The binder covered a surface of helix and loop, mostly toward the C-terminus of its target, the IS66 family insertion sequence element accessory protein TnpB. All structures and binding outcomes here were computed, and none was measured in an assay.

Target sequence: MGIEAVCGAAESKSGMYWVVGASVDFRCGAERLLMQVREVLGRNPLDGSAFVFRNRRSNRIKVLRVDAQGVWLATRRLHEGRFCWVSALEPMASLTRRQFRWLCAGVDWQRLSASLPLEMQV

Starting minibinder, 67 residues: HSSYSLKIGGLEMTVIYQQYNGNLVILLAYVKDPEGKTREAVVYIRKEDFDNKKDPKYISVEYLDDQ

The two are predicted to dock like this:
């Protein structure tokens, strides 16, 4: 199951994409990450949102999503480089669907978003 | 805020933002299509191809007006 398939299901009619600023221990499975969403971040993991976590090196992410039947947890690693992230001090930040796709591709989605609009004539 | 012209992979564009990340170069650009229409796009190119001005084996264009 690819990360886009998991994220596509998450995008249908509900929920948001959330990035968690602080890194997590990637030995954590879905249950520990669910606890972190509920207890530490104060969010309802069953609201259809996807929650994106990074390891300390920011070369791997985990995307957590819960639906009515179960829990999806997907891991993605870049071949090279690092995922561009918010401050580690930021508890969470929301992403649009496009920003999430940019994040997954290794784009500096904050800077690229800030560089819009594209109306500049040369 | 500075920009530059670039012609690569059969595309003609004005680049306004550039990022290197590992083996990729990511560009935010105004891309001129074959009909001469300028469209806003994010362009993904292999670093090796971009740096050496080679025709890229991999180039991907995400047009922002397709949303």
């Amino acid at each position: 199951m690819g990360i886009e398939a998991v994220c596509g299901a998450a995008e249908s009619k509900s929920g948001m994409y959330w990035v968690v600023g602080a890194s997590v221990d990637f030995r954590c499975g879905a249950e520990r990450l669910l606890m972190q969403v509920r207890e530490v971040l104060g969010r309802n993991p069953l609201d259809g949102s996807a929650f994106v976590f990074r390891n300390r090196r920011s070369n791997r992410i985990k995307v957590l999503r819960v639906d009515a039947q179960g829990v999806w947890l997907a891991t993605r690693r870049l071949h090279e480089g690092r995922f561009c992230w918010v401050s580690a001090l930021e508890p969470m930040a929301s992403l649009t669907r496009r920003q999430f796709r940019w994040l997954c591709a290794g784009v500096d989605w904050q800077r690229l978003s800030a560089s819009l609009p594209l109306e500049m004539q040369v | 805020h500075s920009s530059y012209s670039l012609k690569i992979g059969g595309l003609e564009m004005t680049v306004i933002y550039q990022q290197y990340n590992g083996n990729l170069v990511i560009l935010l650009a105004y891309v001129k299509d074959p009909e001469g229409k300028t469209r806003e796009a994010v362009v993904y190119i292999r670093k090796e191809d971009f740096d050496n001005k080679k025709d890229p084996k991999y180039i991907s264009v995400e047009y922002l007006d397709d949303q």

On the binder's second strand, Gln19 hydrogen-bonded to the target backbone at Gly106 and Asp108, and Asn21 did so at Arg82 and Gly106. Binder Tyr17, Ile26, Leu28, Val42 and Tyr44 covered a nonpolar patch including target Trp102, Val107, Leu112 and Leu116, while binder Glu62 formed a salt bridge with target Arg98. Each variant was built on the best binder so far, the incumbent.

Isoleucine in place of Thr14 and leucine in place of Tyr30, versus the starting design: the predicted advantage went to the start. Position 14 had no steady target contact with either side chain, and Leu30 gave up the tyrosine's faint contact with target Pro117 and Glu119. Elsewhere, binder Leu28 replaced Val42 against target Leu112, and the salt bridge to target Arg98 disappeared. Neither mutation could be blamed alone.

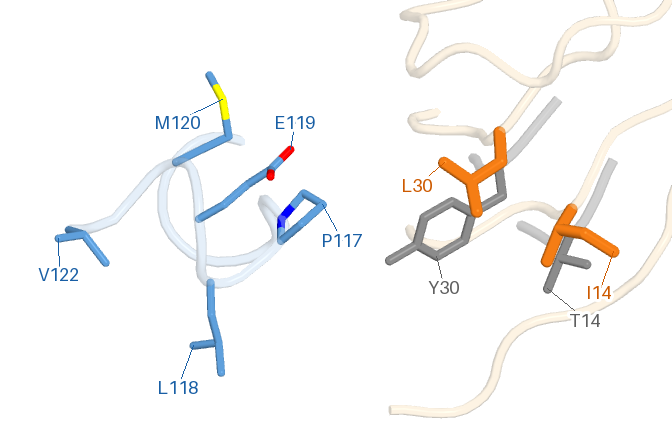
Leucine in place of Tyr30 and isoleucine in place of Thr14, with old side chains gray, new ones orange and target residues, including Pro117 and Glu119, blue. These views use one predicted model apiece and draw its polar contacts as dashes; the text goes by what most predictions agree on, which may be fewer bonds.

For the binder in complex with the target, leucine in place of Tyr30 with tyrosine in place of Phe50 was modelled as affinity-enhancing, and both were carried forward. Neither new side chain contacted the target steadily. Binder Glu40 no longer lay near target Glu119, which may have eased repulsion. Since Leu30 had also appeared in a losing variant, it could not simply take the credit.

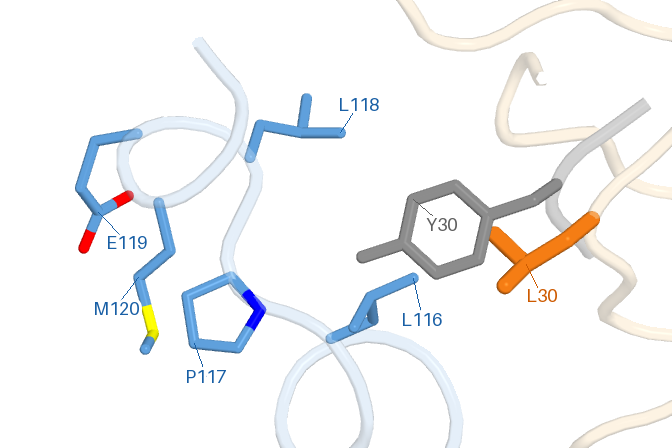
Leucine in place of Tyr30, with target Leu116 through Met120.

With valine in place of Gln19 and tryptophan in place of Tyr63, the binder was expected to bind far less avidly than the incumbent. It could not be placed reliably. Tyr63 had only grazed target Arg98, whereas Gln19 had made hydrogen bonds that a valine side chain cannot supply, making that mutation the likelier cause.

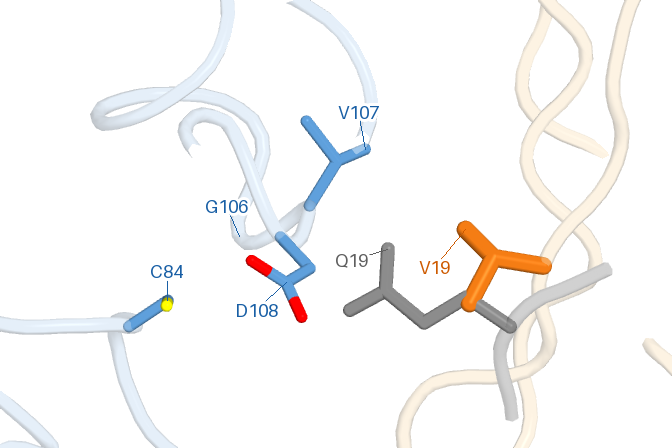
Valine in place of Gln19, with target Gly106, Val107 and Asp108.

Phenylalanine in place of Tyr17 and lysine in place of Asn23, compared with the incumbent, were predicted to reduce affinity. In a shifted pose, Phe17 kept the tyrosine's contacts with target Arg111 and Leu112 and added Val107 and Asp108. However, binder loop position 23 lost its backbone hydrogen bond to target Glu80, and contacts from the fourth and fifth strands fell away, apparently outweighing the extra packing.

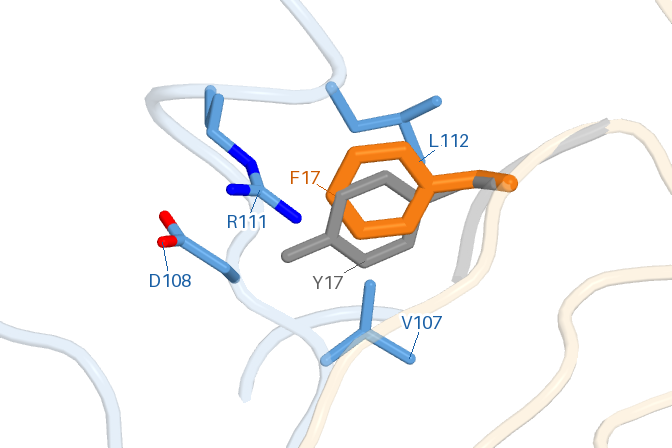
Phenylalanine in place of Tyr17, with target Val107, Asp108, Arg111 and Leu112.

Scored arginine in place of Tyr44. Predicted verdict: a gain, and a new incumbent. On the fourth strand, the tyrosine had rested against target Val107; the long, flexible arginine instead hydrogen-bonded to the backbone of target Ala105, despite the like charge of target Arg76 nearby. The binder shifted, bringing its His1, Asn21 and Leu24 against target Leu116, Gly81 and Glu80, respectively, while giving up some nonpolar packing. Binder Glu62 now paired with target Arg76 rather than Arg98, so the benefit may have come from the whole rearrangement.

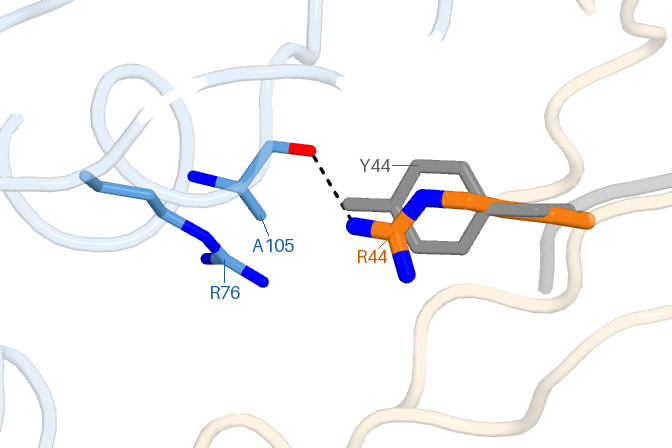
Arginine in place of Tyr44, with target Arg76 and Ala105.

Against the incumbent, tyrosine in place of Ile16 was predicted to leave a far poorer binder. This second-strand position went from brushing target Leu116 to resting on it, and binder Arg46 gained a salt bridge with target Glu80. Yet binder Glu40 lost its hydrogen bond to target Trp102. The contacts did not explain so large a drop.

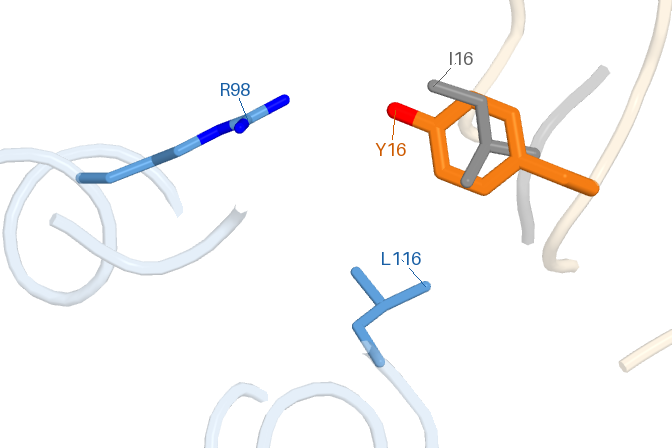
Tyrosine in place of Ile16, with target Arg98 and Leu116.

Valine in place of Ile16 versus the incumbent: the computed binding advantage stayed with the incumbent. Valine brushed target Leu116 as isoleucine had, but binder His1 lost its contact with that leucine. With both larger and smaller replacements faring worse, isoleucine seemed to provide a particular fit.

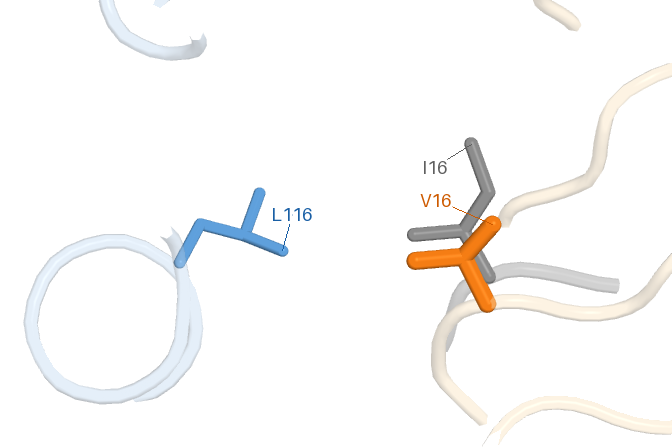
Valine in place of Ile16, with target Leu116.

In the modelled complex, leucine in place of Ile26 with lysine in place of Glu40 was a strongly affinity-reducing change. Leu26, on the third strand, sat more fully against target Gly106 and Val107. On the fourth strand, Glu40 had formed a salt bridge with target Arg98 and a hydrogen bond to Trp102; lysine reached the backbone of target Met120 and Val122 but put positive charge beside Arg98. That reversal was a plausible cause, though it was not tested alone.

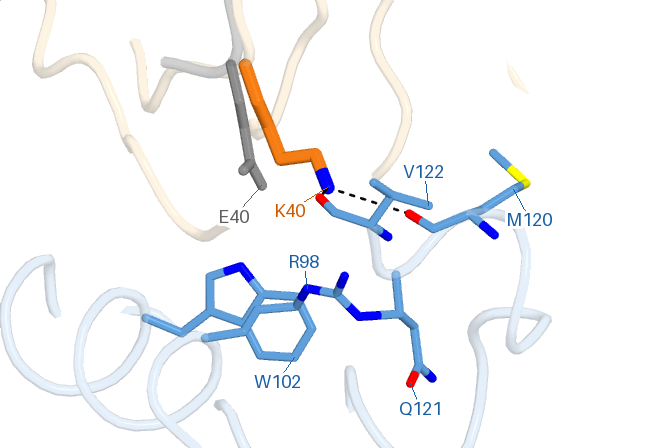
Lysine in place of Glu40, with target Arg98, Trp102, Met120 and Val122.

With leucine in place of Glu40 and serine in place of Arg44, the binder was predicted to hold the target far less avidly. Leu40 lay against target Met120 without the glutamate's polar bonds, and the short serine found no steady partner. The pose moved, undoing the packing by binder His1, Asn21 and Leu24 that had arrived with Arg44. New nonpolar contacts apparently did not compensate.

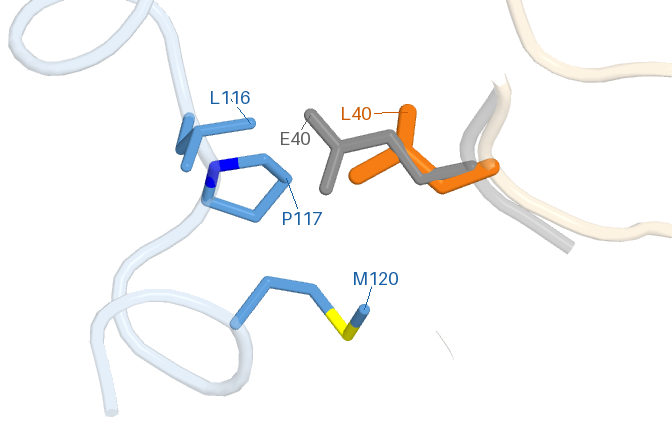
Leucine in place of Glu40, with target Leu116, Pro117 and Met120.

Asparagine in place of Ile26 and isoleucine in place of Glu62, compared with the incumbent, were predicted to reduce affinity sharply. No dependable arrangement emerged. Isoleucine could not preserve the fifth strand's salt bridge to target Arg76, and asparagine put a polar group where the binder had skimmed target Val107. Either might have mattered.

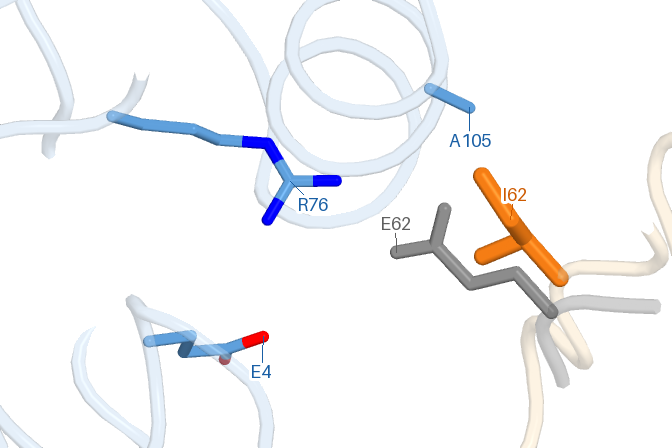
Isoleucine in place of Glu62, with target Glu4, Arg76 and Ala105.

Scored methionine in place of Leu28 with arginine in place of Glu62. Computed verdict: a large loss, with the binder's placement uncertain. Leu28, on the third strand, had nestled against target Trp102 and Leu112. Flexible methionine may have fitted less well, and Arg62 may have repelled target Arg76.

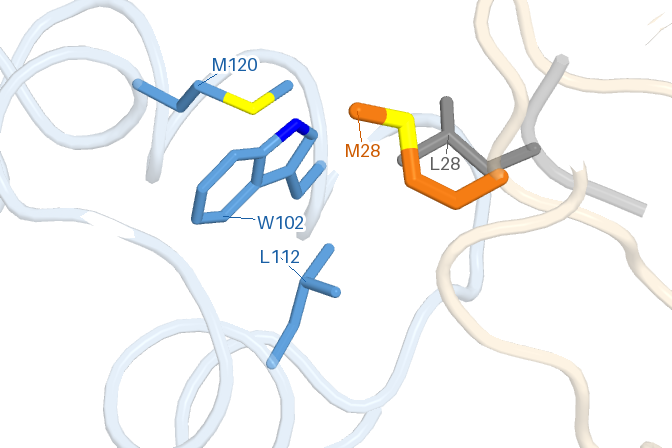
Methionine in place of Leu28, with target Trp102, Leu112 and Met120.

Against the incumbent, isoleucine in place of Leu24 and tyrosine in place of Leu64 were expected to make a much poorer binder. Leu24 had leaned on target Glu80, and the backbone of Leu64, in the binder's tail, had hydrogen-bonded to target Arg101. Altered branching or added bulk could have disturbed these contacts, but the model was too uncertain to tell.

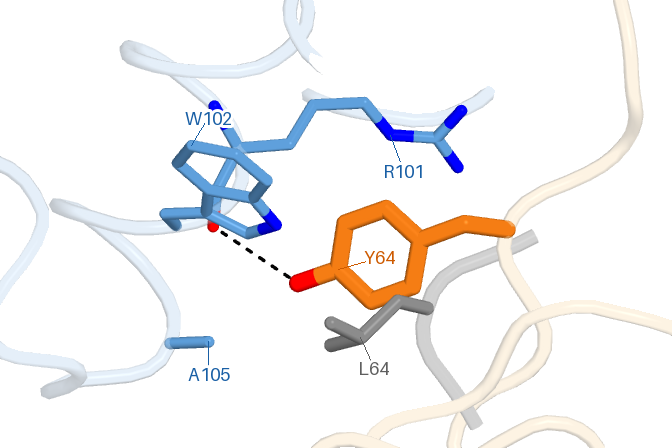
Tyrosine in place of Leu64, with target Arg101, Trp102 and Ala105.

Leucine in place of Glu40 and glutamine in place of Leu64, versus the incumbent: a wide predicted advantage to the incumbent. The variant's contacts could not be trusted. Removing the carboxylate that engaged target Arg98 and Trp102 again accompanied a large loss, although the tail mutation near target Arg101 might have contributed.

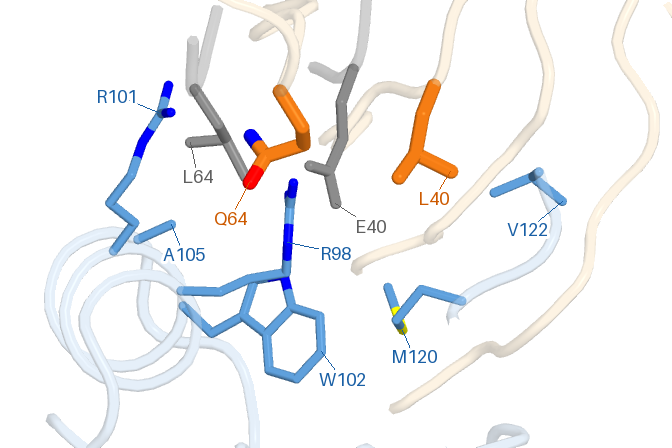
Glutamine in place of Leu64 and leucine in place of Glu40, with target Arg98, Arg101 and Trp102.

For the complex, leucine in place of both Gln19 and Asp66 was computed to be strongly affinity-reducing, and no convincing pose was found. Leucine side chains could reproduce neither the hydrogen bond from Gln19 to the backbone of target Asp108 nor the salt bridges from Asp66, in the tail, to target Arg97 and Arg101. This variant could not separate the two effects.

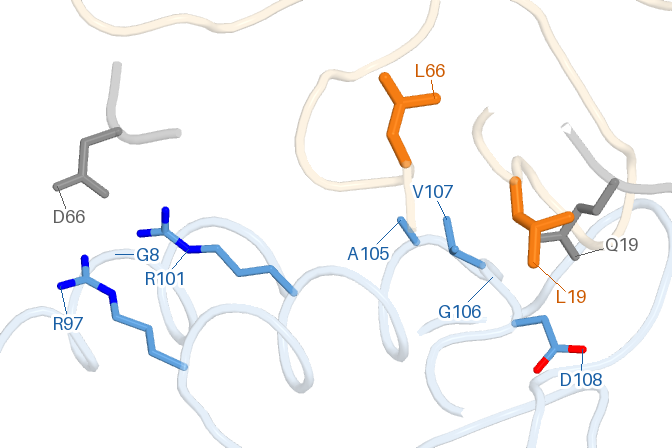
Leucine in place of Gln19 and Asp66, with target Arg97, Arg101, Val107 and Asp108.

With lysine in place of Asn23 alone, the binder was expected to bind much less avidly. The asparagine had made only glancing contact with target Glu80, and the variant's position was unresolved, so the contacts offered little explanation. Opposite charges might have seemed attractive here, but both variants carrying Lys23 lost.

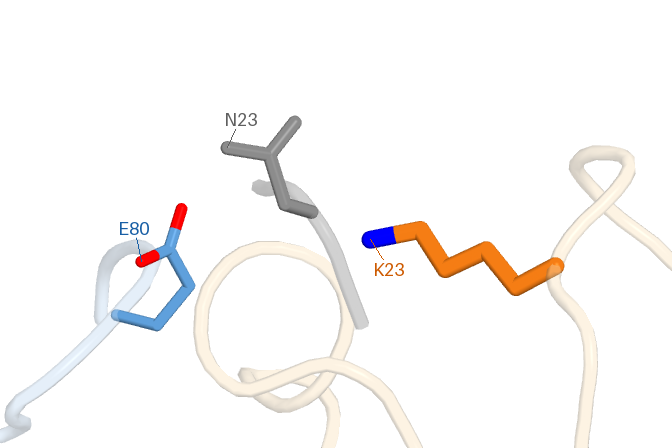
Lysine in place of Asn23, with target Glu80.

Histidine in place of Tyr17 and proline in place of Asp66, compared with the incumbent, were predicted to enhance affinity, and both were kept. The smaller ring stayed on target Leu112 but let go of Val107. Proline surrendered the aspartate's salt bridges and merely skimmed target Glu11 and Arg101. These losses did not explain the gain; proline may have stiffened the tail, but neither mutation was isolated. Since Asp66 proved replaceable, the earlier loss with leucines at 19 and 66 more likely reflected removing Gln19.

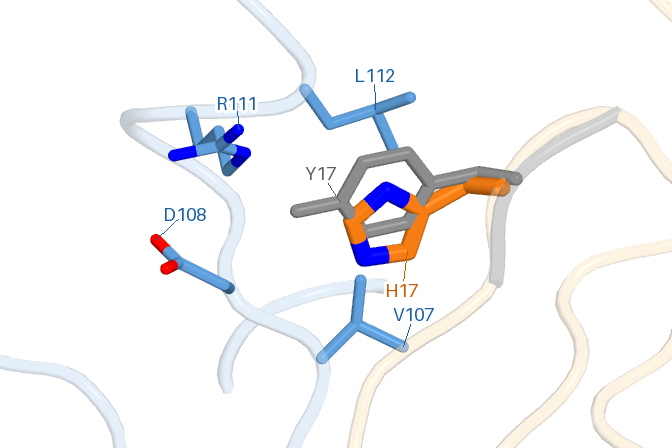
Histidine in place of Tyr17, with target Val107, Asp108, Arg111 and Leu112.

That variant was the best overall, predicted to bind far better than the start through a confidently modelled interface. It carried His17, Leu30, Arg44, Tyr50 and Pro66.

Final sequence: HSSYSLKIGGLEMTVIHQQYNGNLVILLALVKDPEGKTREAVVRIRKEDYDNKKDPKYISVEYLDPQ

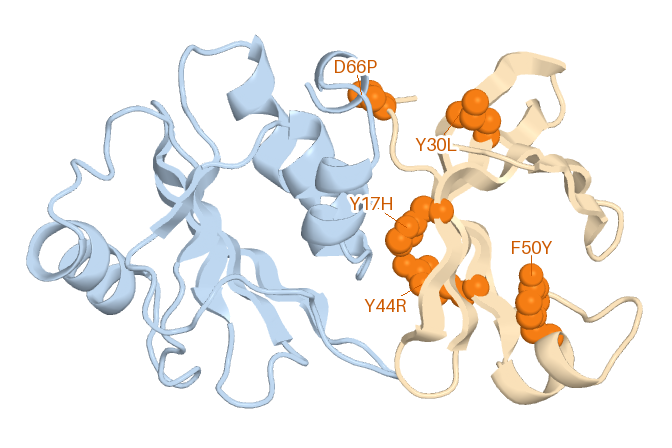
The whole final complex, with the target pale blue, the binder pale orange and side chains that differ from the start as orange spheres.

The predictions favored a binder that offered hydrogen bonds to the target's exposed backbone: amides at binder positions 19 and 21 for target Arg82, Gly106 and Asp108, and arginine at 44 for target Ala105, the only mutation shown to help alone. They favored glutamates at binder positions 40 and 62, facing target Arg98 and Arg76, although those positions were only mutated alongside others. Packing came from binder Leu28 on target Trp102 and Leu112, binder His17 and His1 on target Leu112 and Leu116, and binder Leu24 on target Glu80, to which binder Asn23 also hydrogen-bonded in the final model. On the binder, the predictions argued against nonpolar residues at 19, positive or nonpolar residues at 40 and 62, lysine at 23, and tyrosine or valine in place of Ile16. Extra packing did not appear to repay the loss of the central polar contacts.